# Tuning a nanobody against a VRR-NUC domain

Near the end of its sequence, a VRR-NUC domain-containing protein from Oscillospiraceae presents a surface of helix and loop, where hydrophobic side chains mingle with charged ones. Our 112-residue nanobody covers this patch, mostly with its CDR2 loop.

The target: MGKYTPKRREDEEQAAVIAWADLQAAAWPALRNLYHVPNEGKRGRAAAGMAKAAGLRSGVPDLVLDFPAGAYHGLRIEMKVHPNRPTAAQRDWLHRLQDAGYLAAVCYSADAARTLITRYIHLKADERIQFAPECTRTGLPVLE

The starting nanobody: EVQLVESGGGLVQAGGSLRLSCVASGIIVSKSHLAWYRQPPGNERDWVATILLAILDYADSVKGRFTVSRDNAKNTLYLQMNSLEPEDTATYYCWDKNNKIWGQGTLVTVSS

The predicted pose of the binder on its target:
């Protein structure tokens, strides 16, 4: 790819978060539980059918931290770069996860994601992250 | 040059509310690590609240009574103070942790 598209920038920002977490995991073991859910990519028709039958779901958040902290059962992050916005499927997933007791958020940069993850893993018992009101107007935290 | 200018202080009765403003220039409030501090008369500055990106933290003494917010179009940080008590009397300062810059402060006096 010679073109620097929003999707390519999104993938790079996401990869930066994973690389950072891998480097920090020795100091912060919870980060070993951070991973990406691959739910995109071109497939032939037969391979796509098998993936869907096996449980591939559209709109699943890009990053998953399977580590309970504070009042939350885990952390789910949809990565975006402007001008792209979460799809209806992505928002629906984040809202359902939020309702189920996860911290679900949209992050528009690797820096936003790293900041959120760092605060999350240092939550005290039963603590919830407080977000600025202007960043939760859609009912989901959106961090730039 | 980074500048932070606080306003909105004044005299208020106990139980009352007041909103402080911190207008910033030379930084982008939405991308900054900012805080509110207060200095009671004759005492050292005490941490009140912090905002990093969109994540808020509060001192235990103000949790549930004070709320930080931003207006990014006006490049302004706010501190909404509710259920004020005489112990909240102080000069309130906005602090930019990245650049180590204080505002000039705004005085809040809470009378019984």
């Amino acid at each position: 790819m010679g073109k620097y598209t929003p999707k390519r920038r999104e993938d790079e920002e996401q990869a930066a978060v994973i690389a950072w977490a891998d480097l920090q995991a020795a100091a912060w073991p919870a980060l070993r539980n951070l991973y990406h859910v691959p739910n995109e990519g071109k497939r032939g028709r037969a391979a796509a059918g098998m993936a869907k039958a096996a449980g591939l779901r559209s709109g699943v958040p890009d990053l998953v931290l399977d580590f309970p902290a504070g009042a939350y059962h885990g952390l789910r992050i949809e990565m975006k770069v402007h001008p792209n916005r979460p799809t209806a499927a992505q928002r629906d997933w984040l809202h359902r996860l939020q309702d189920a007791g996860y911290l679900a958020a949209v992050c528009y940069s690797a820096d936003a994601a790293r900041t959120l993850i760092t605060r999350y893993i240092h939550l005290k018992a039963d603590e919830r992250i407080q977000f600025a009101p202007e960043c939760t107007r859609t009912g989901l935290p959106v961090l730039e | 040059e980074v500048q932070l200018v606080e306003s909105g202080g004044g005299l208020v009765q106990a139980g009352g509310s007041l909103r402080l403003s911190c207008v910033a220039s030379g930084i982008i409030v939405s991308k900054s690590h900012l805080a509110w501090y207060r200095q009671p008369p004759g005492n050292e500055r005490d941490w009140v609240a912090t905002i990093l990106l969109a994540i808020l933290d509060y001192a235990d003494s103000v949790k549930g009574r004070f709320t930080v917010s931003r207006d990014n179009a006006k490049n302004t940080l706010y501190l909404q103070m509710n259920s004020l008590e005489p112990e909240d009397t102080a000069t309130y300062y906005c602090w930019d942790k990245n650049n180590k810059i204080w505002g000039q402060g705004t005085l809040v006096t809470v009378s019984s």

The structures and outcomes here are computed predictions, unverified by measurement. Numbering runs sequentially along each chain, with no antibody scheme. Every edit is to the nanobody, and each variant is built on and compared with the working design, the best one so far.

## 1. I55T

Is the target predicted to be bound less tightly after I55T? Yes, far less tightly. Ile55, in CDR2, nestles among the target's Thr115, Leu116, Arg119, Ile129, Phe131 and Leu143. With threonine, the nanobody finds no convincing placement. A smaller, polar side chain probably cannot satisfy this mostly oily pocket.

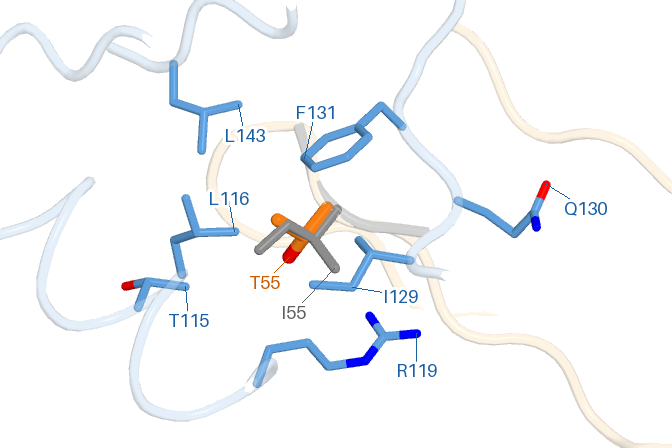
I55T beside the target's Leu116, Ile129 and Phe131, with the old side chain gray, the new one orange and target residues blue. Each close-up shows one of several predicted models, with close polar atoms joined by dashes; the discussion ignores those that don't recur across predictions.

## 2. L56Q

For predicted binding, is L56Q an improvement or a regression? A regression. Leu56, also in CDR2, lies along the target's Gln130, Phe131 and Ala132, making a backbone hydrogen bond with Gln130. Glutamine keeps all this, but framework residues Ser69 and Arg70 stop resting on the target's Pro133 and Glu134. Leucine may simply fit this loop better.

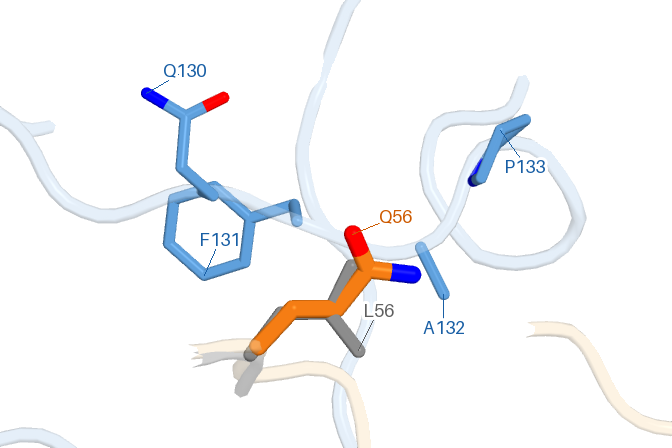
L56Q with target residues Gln130 through Pro133.

## 3. L56F

Going by the prediction, would I regret ordering L56F? Probably, since binding gets much worse. The backbone bond survives, but the ring packs only on the target's Ala132. Ser69 and Arg70 again lose contacts, and the nanobody's Lys63 approaches the like-charged target Lys124. Hydrophobicity alone seems insufficient here without the right shape.

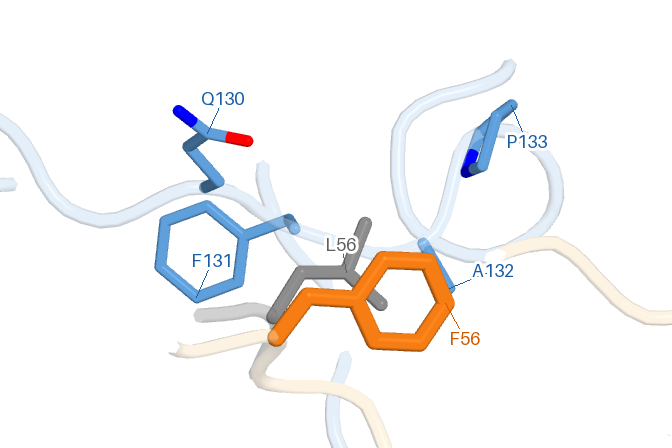
L56F alongside the target's Gln130, Phe131 and Ala132.

## 4. A54L

Is the A54L variant expected to be a worse binder than the working design? Yes, far worse. Ala54, in CDR2, touches the target's Cys135 and pairs backbone to backbone with Ala132. Leucine leaves no reliable docked structure, suggesting little room where the chains run so close.

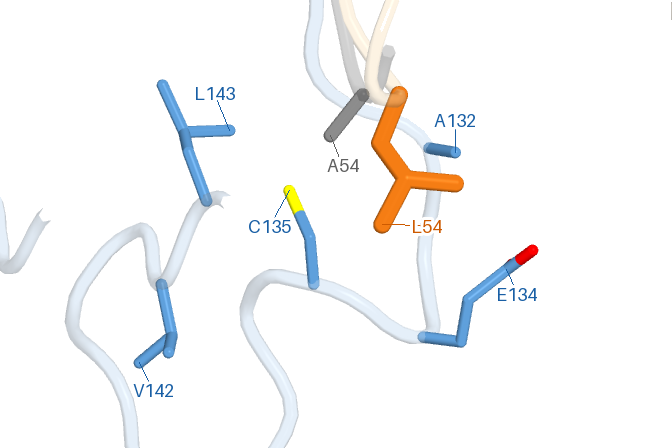
A54L near the target's Ala132 and Cys135.

## 5. L52M

Does L52M retain, exceed or fall short of the working design's predicted binding? It exceeds it. Leu52, in CDR2, leans on the target's helix at Thr115, which methionine only grazes. The nanobody also loses Ser69's contact with Pro133 and Arg70's backbone bond to Glu134, so the contacts don't explain the gain. L52M joins the working design.

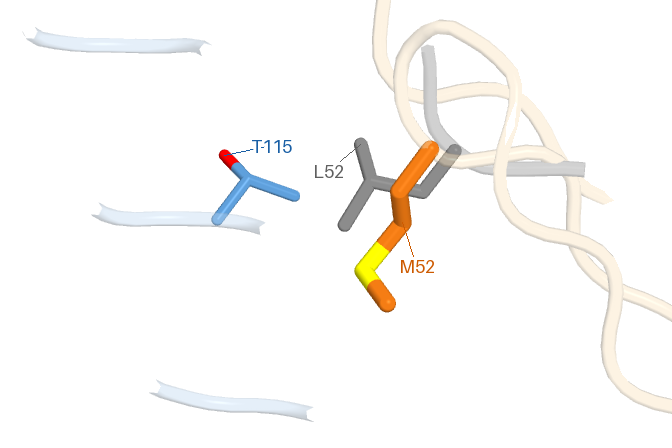
L52M next to the target's Thr115.

## 6. A54R

Does A54R loosen the modelled grip on the target? Yes, greatly. Arginine gives up alanine's contact with the target's Cys135, but keeps the Ala132 backbone pairing, adds hydrogen bonds to the backbones of Ala132 and Val142, and forms a salt bridge with Glu134. These look attractive, yet accommodating so large a charged group may cost more than they return.

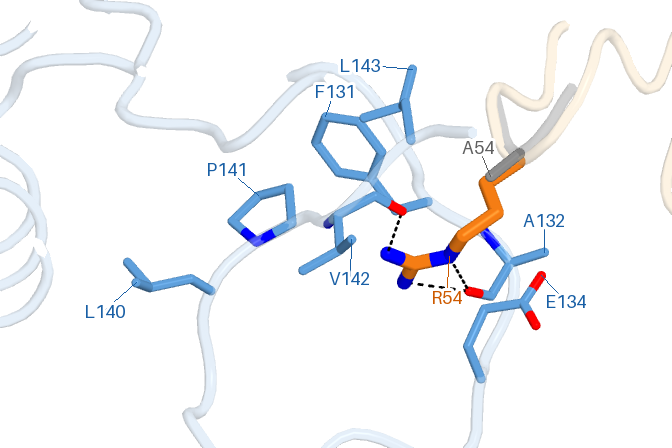
A54R among the target's Ala132, Glu134 and Val142.

## 7. K31Q/A54I

Is K31Q/A54I a step forward or back in computed binding? A step back. In CDR1, Lys31 brushes the target's Glu144, while glutamine makes no lasting contact. Ile54 keeps the backbone pairing and reaches beyond the target's Cys135 to Phe131, Pro141 and Leu143. Neither edit is isolated, though the result fits a dislike of bulk at 54.

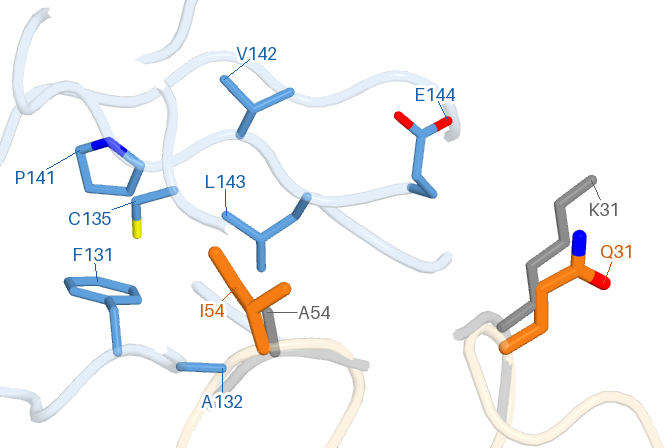
K31Q/A54I with the target's Phe131, Cys135, Leu143 and Glu144.

## 8. S30R

Would I be sorry to have ordered S30R? No, predicted binding improves. Ser30, in CDR1, has no stable hold on the target, whereas arginine forms a salt bridge with Glu144, the last residue of the target sequence. Its length and positive charge plausibly give the nanobody an extra tether. S30R is carried forward.

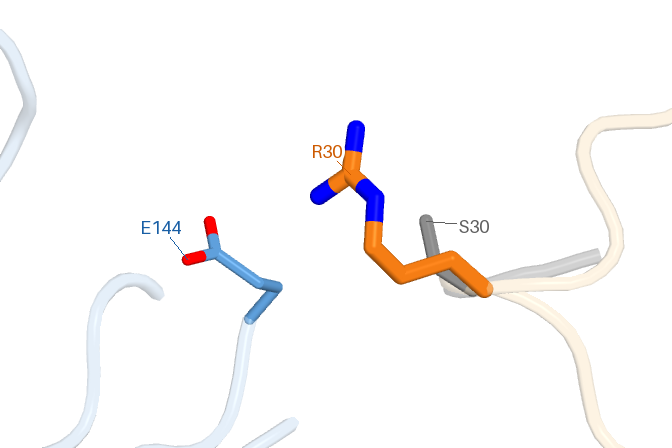
S30R and the target's Glu144.

## 9. I55K

Does the model make I55K a poorer binder than the working design? Yes, much poorer. Isoleucine sits against the target's Thr115, Leu116, Arg119, Ile129 and Phe131, but with lysine no trustworthy arrangement emerges. Burying a positive charge among hydrophobic residues, next to Arg119, is likely expensive.

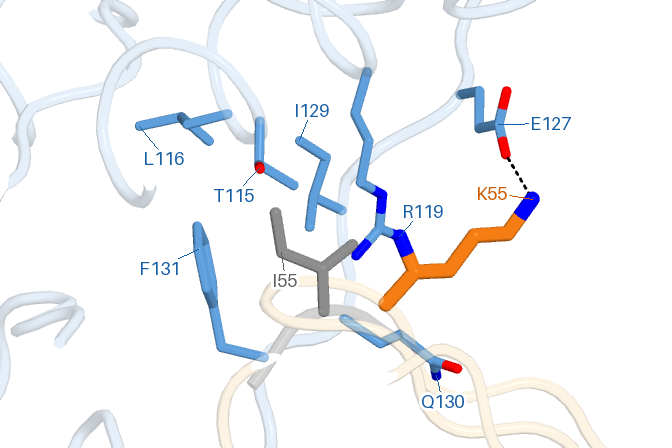
I55K with the target's Leu116, Arg119, Ile129 and Phe131.

## 10. D57N

Does D57N match, beat or trail the working design in expected binding? It trails. Asp57, in CDR2, forms a salt bridge with the target's Arg119, though it also sits near the like-charged Glu127. Neutral asparagine only hydrogen-bonds to Arg119, and the nanobody's Arg30 loses its bridge to Glu144. The attraction to Arg119 appears to outweigh the repulsion.

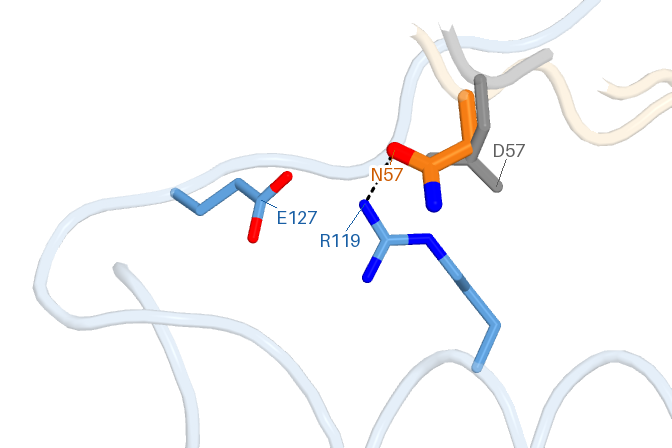
D57N with the target's Arg119 and Glu127.

## 11. L53V/A54G

Is the predicted hold weaker after L53V/A54G? No, it is tighter. Valine preserves Leu53's packing on the target's Ala112 and Thr115. Glycine keeps the backbone bond with Ala132 but lets go of Cys135, and the nanobody's Ile55 stops touching Arg119. Smaller side chains may let CDR2 settle more comfortably, although neither edit can take the credit alone. Both enter the working design.

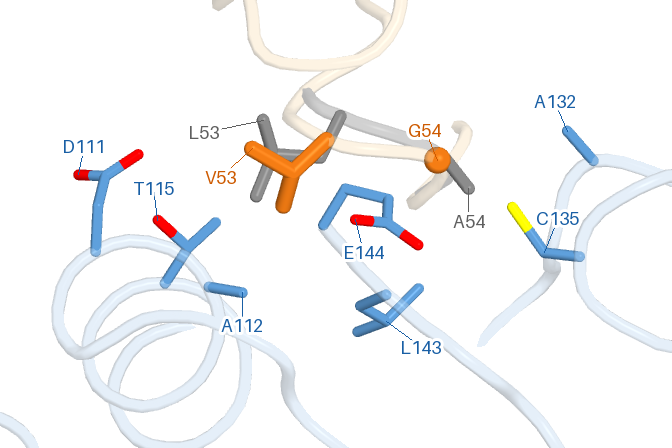
L53V/A54G near the target's Ala112, Thr115, Ala132 and Cys135.

## 12. D57N

On this updated working design, does D57N help or hurt modelled binding? It hurts. Asparagine still rests on the target's Arg119, but the salt bridge is gone. The nanobody's Ile55 and Tyr58 pick up contacts with Arg119 and Gln130 respectively, while its His33 slips off Thr115. Losing the charge pair is the likeliest reason.

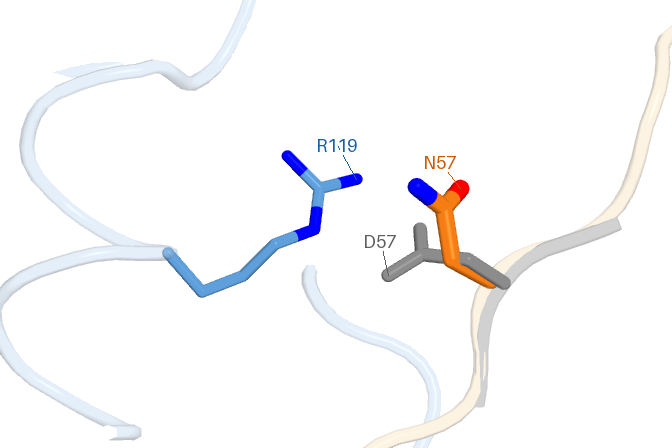
D57N against the target's Arg119.

## 13. R30Y/I55R

Is R30Y/I55R an order I'd regret? Very likely, as predicted binding drops sharply. Beforehand, Arg30 lies against the target's Glu144 and Ile55 fills the hydrophobic pocket. Afterward, the nanobody has no credible position. Arginine in the pocket is the natural suspect, given the lysine result, but this variant cannot separate the edits.

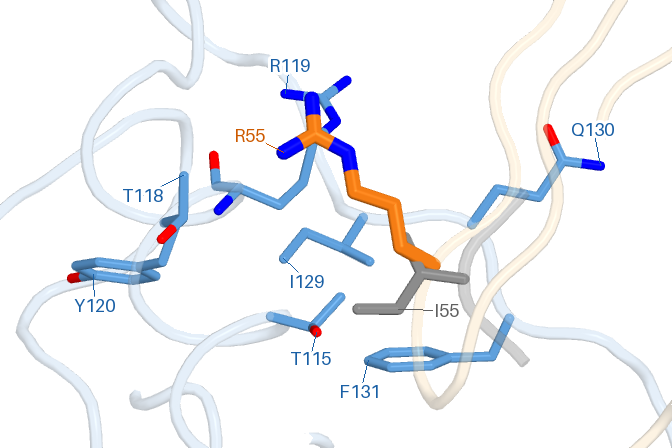
I55R, with the variant laid onto the earlier design's pose, near the target's Arg119, Ile129 and Phe131.

## 14. M52Q/I55T

Is M52Q/I55T computed to bind worse than the working design? Yes, by a wide margin. Glutamine touches the target's Thr115 as methionine does. Thr55 keeps Ile129 and Phe131 and hydrogen-bonds to Arg119, but abandons Thr115, Leu116 and Leu143. Elsewhere in the nanobody, Leu56, Tyr58 and Ser69 gain contacts, while His33 loses the target's Asp111 and Thr115. A half-filled pocket would fit the earlier I55T result, though M52Q may contribute.

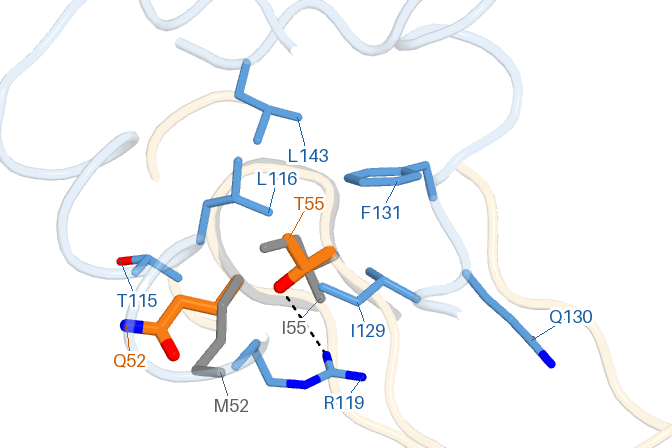
M52Q/I55T among the target's Thr115, Leu116, Arg119 and Phe131.

## 15. R30Y

Does R30Y alone keep, surpass or fall below the working design's predicted binding? It falls below. Arginine packs on the target's Glu144, whereas tyrosine lands on Glu134. A neutral ring presumably suits these acidic neighbors less well. The loss is milder than with R30Y/I55R, implicating I55R in that larger drop.

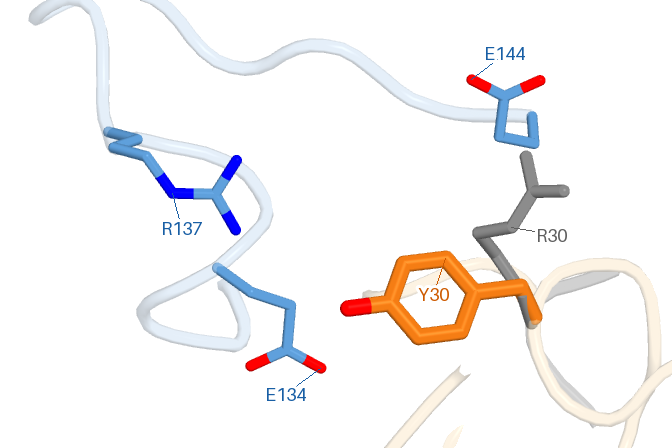
R30Y with the target's Glu134, Arg137 and Glu144.

## 16. Y58H

Should we expect looser binding after Y58H? No, it is about equally tight. Tyrosine and histidine at this CDR2 position both just skim the target's Gln130, and the nanobody's Asp57 loses its packing on Arg119 but not its salt bridge. So peripheral a position probably has little influence. The working design keeps Tyr58.

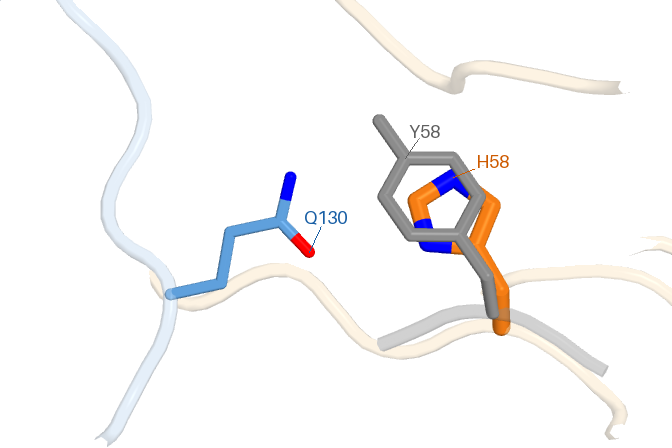
Y58H beside the target's Gln130.

## What this target wants

The best design carries S30R/L52M/L53V/A54G. It is predicted to bind far better than the starting nanobody, with a confidently modelled interface.

Its sequence: EVQLVESGGGLVQAGGSLRLSCVASGIIVRKSHLAWYRQPPGNERDWVATIMVGILDYADSVKGRFTVSRDNAKNTLYLQMNSLEPEDTATYYCWDKNNKIWGQGTLVTVSS

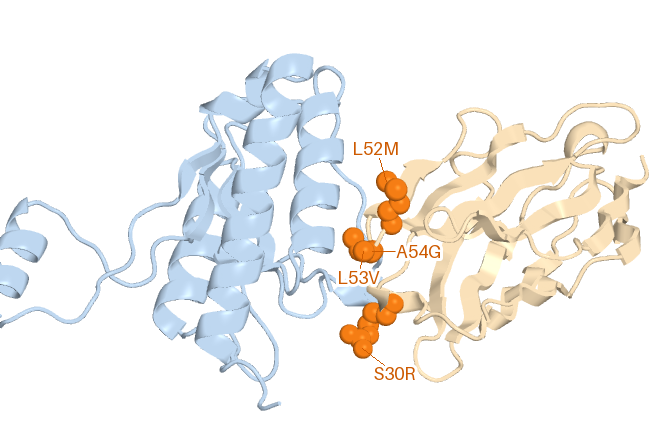
The whole final complex, target in pale blue and nanobody in pale orange, with side chains that differ from the start as orange spheres.

The predictions favor a CDR2 anchored by Ile55 in the pocket formed by the target's Thr115, Leu116, Ile129, Phe131 and Leu143. On either side, the nanobody's backbone at 54 and 56 pairs with the target's Ala132 and Gln130. Position 54 does best small, with glycine accompanied by Val53, while 56 prefers leucine. Methionine is favored at 52, for reasons that remain unclear.

Around this core, the predictions favor complementary charges: Asp57 facing the target's Arg119, and Arg30 near its Glu144. The nanobody's His33 also hydrogen-bonds to Asp111 and Thr115, and its Arg70 bridges to Glu134, though neither was varied. Position 58 tolerates histidine.

The modelled results argue against polar or charged residues at 55, bulk at 54, glutamine or phenylalanine at 56, and neutralizing 57 or 30. On this surface, extra contacts alone do not guarantee better predicted binding.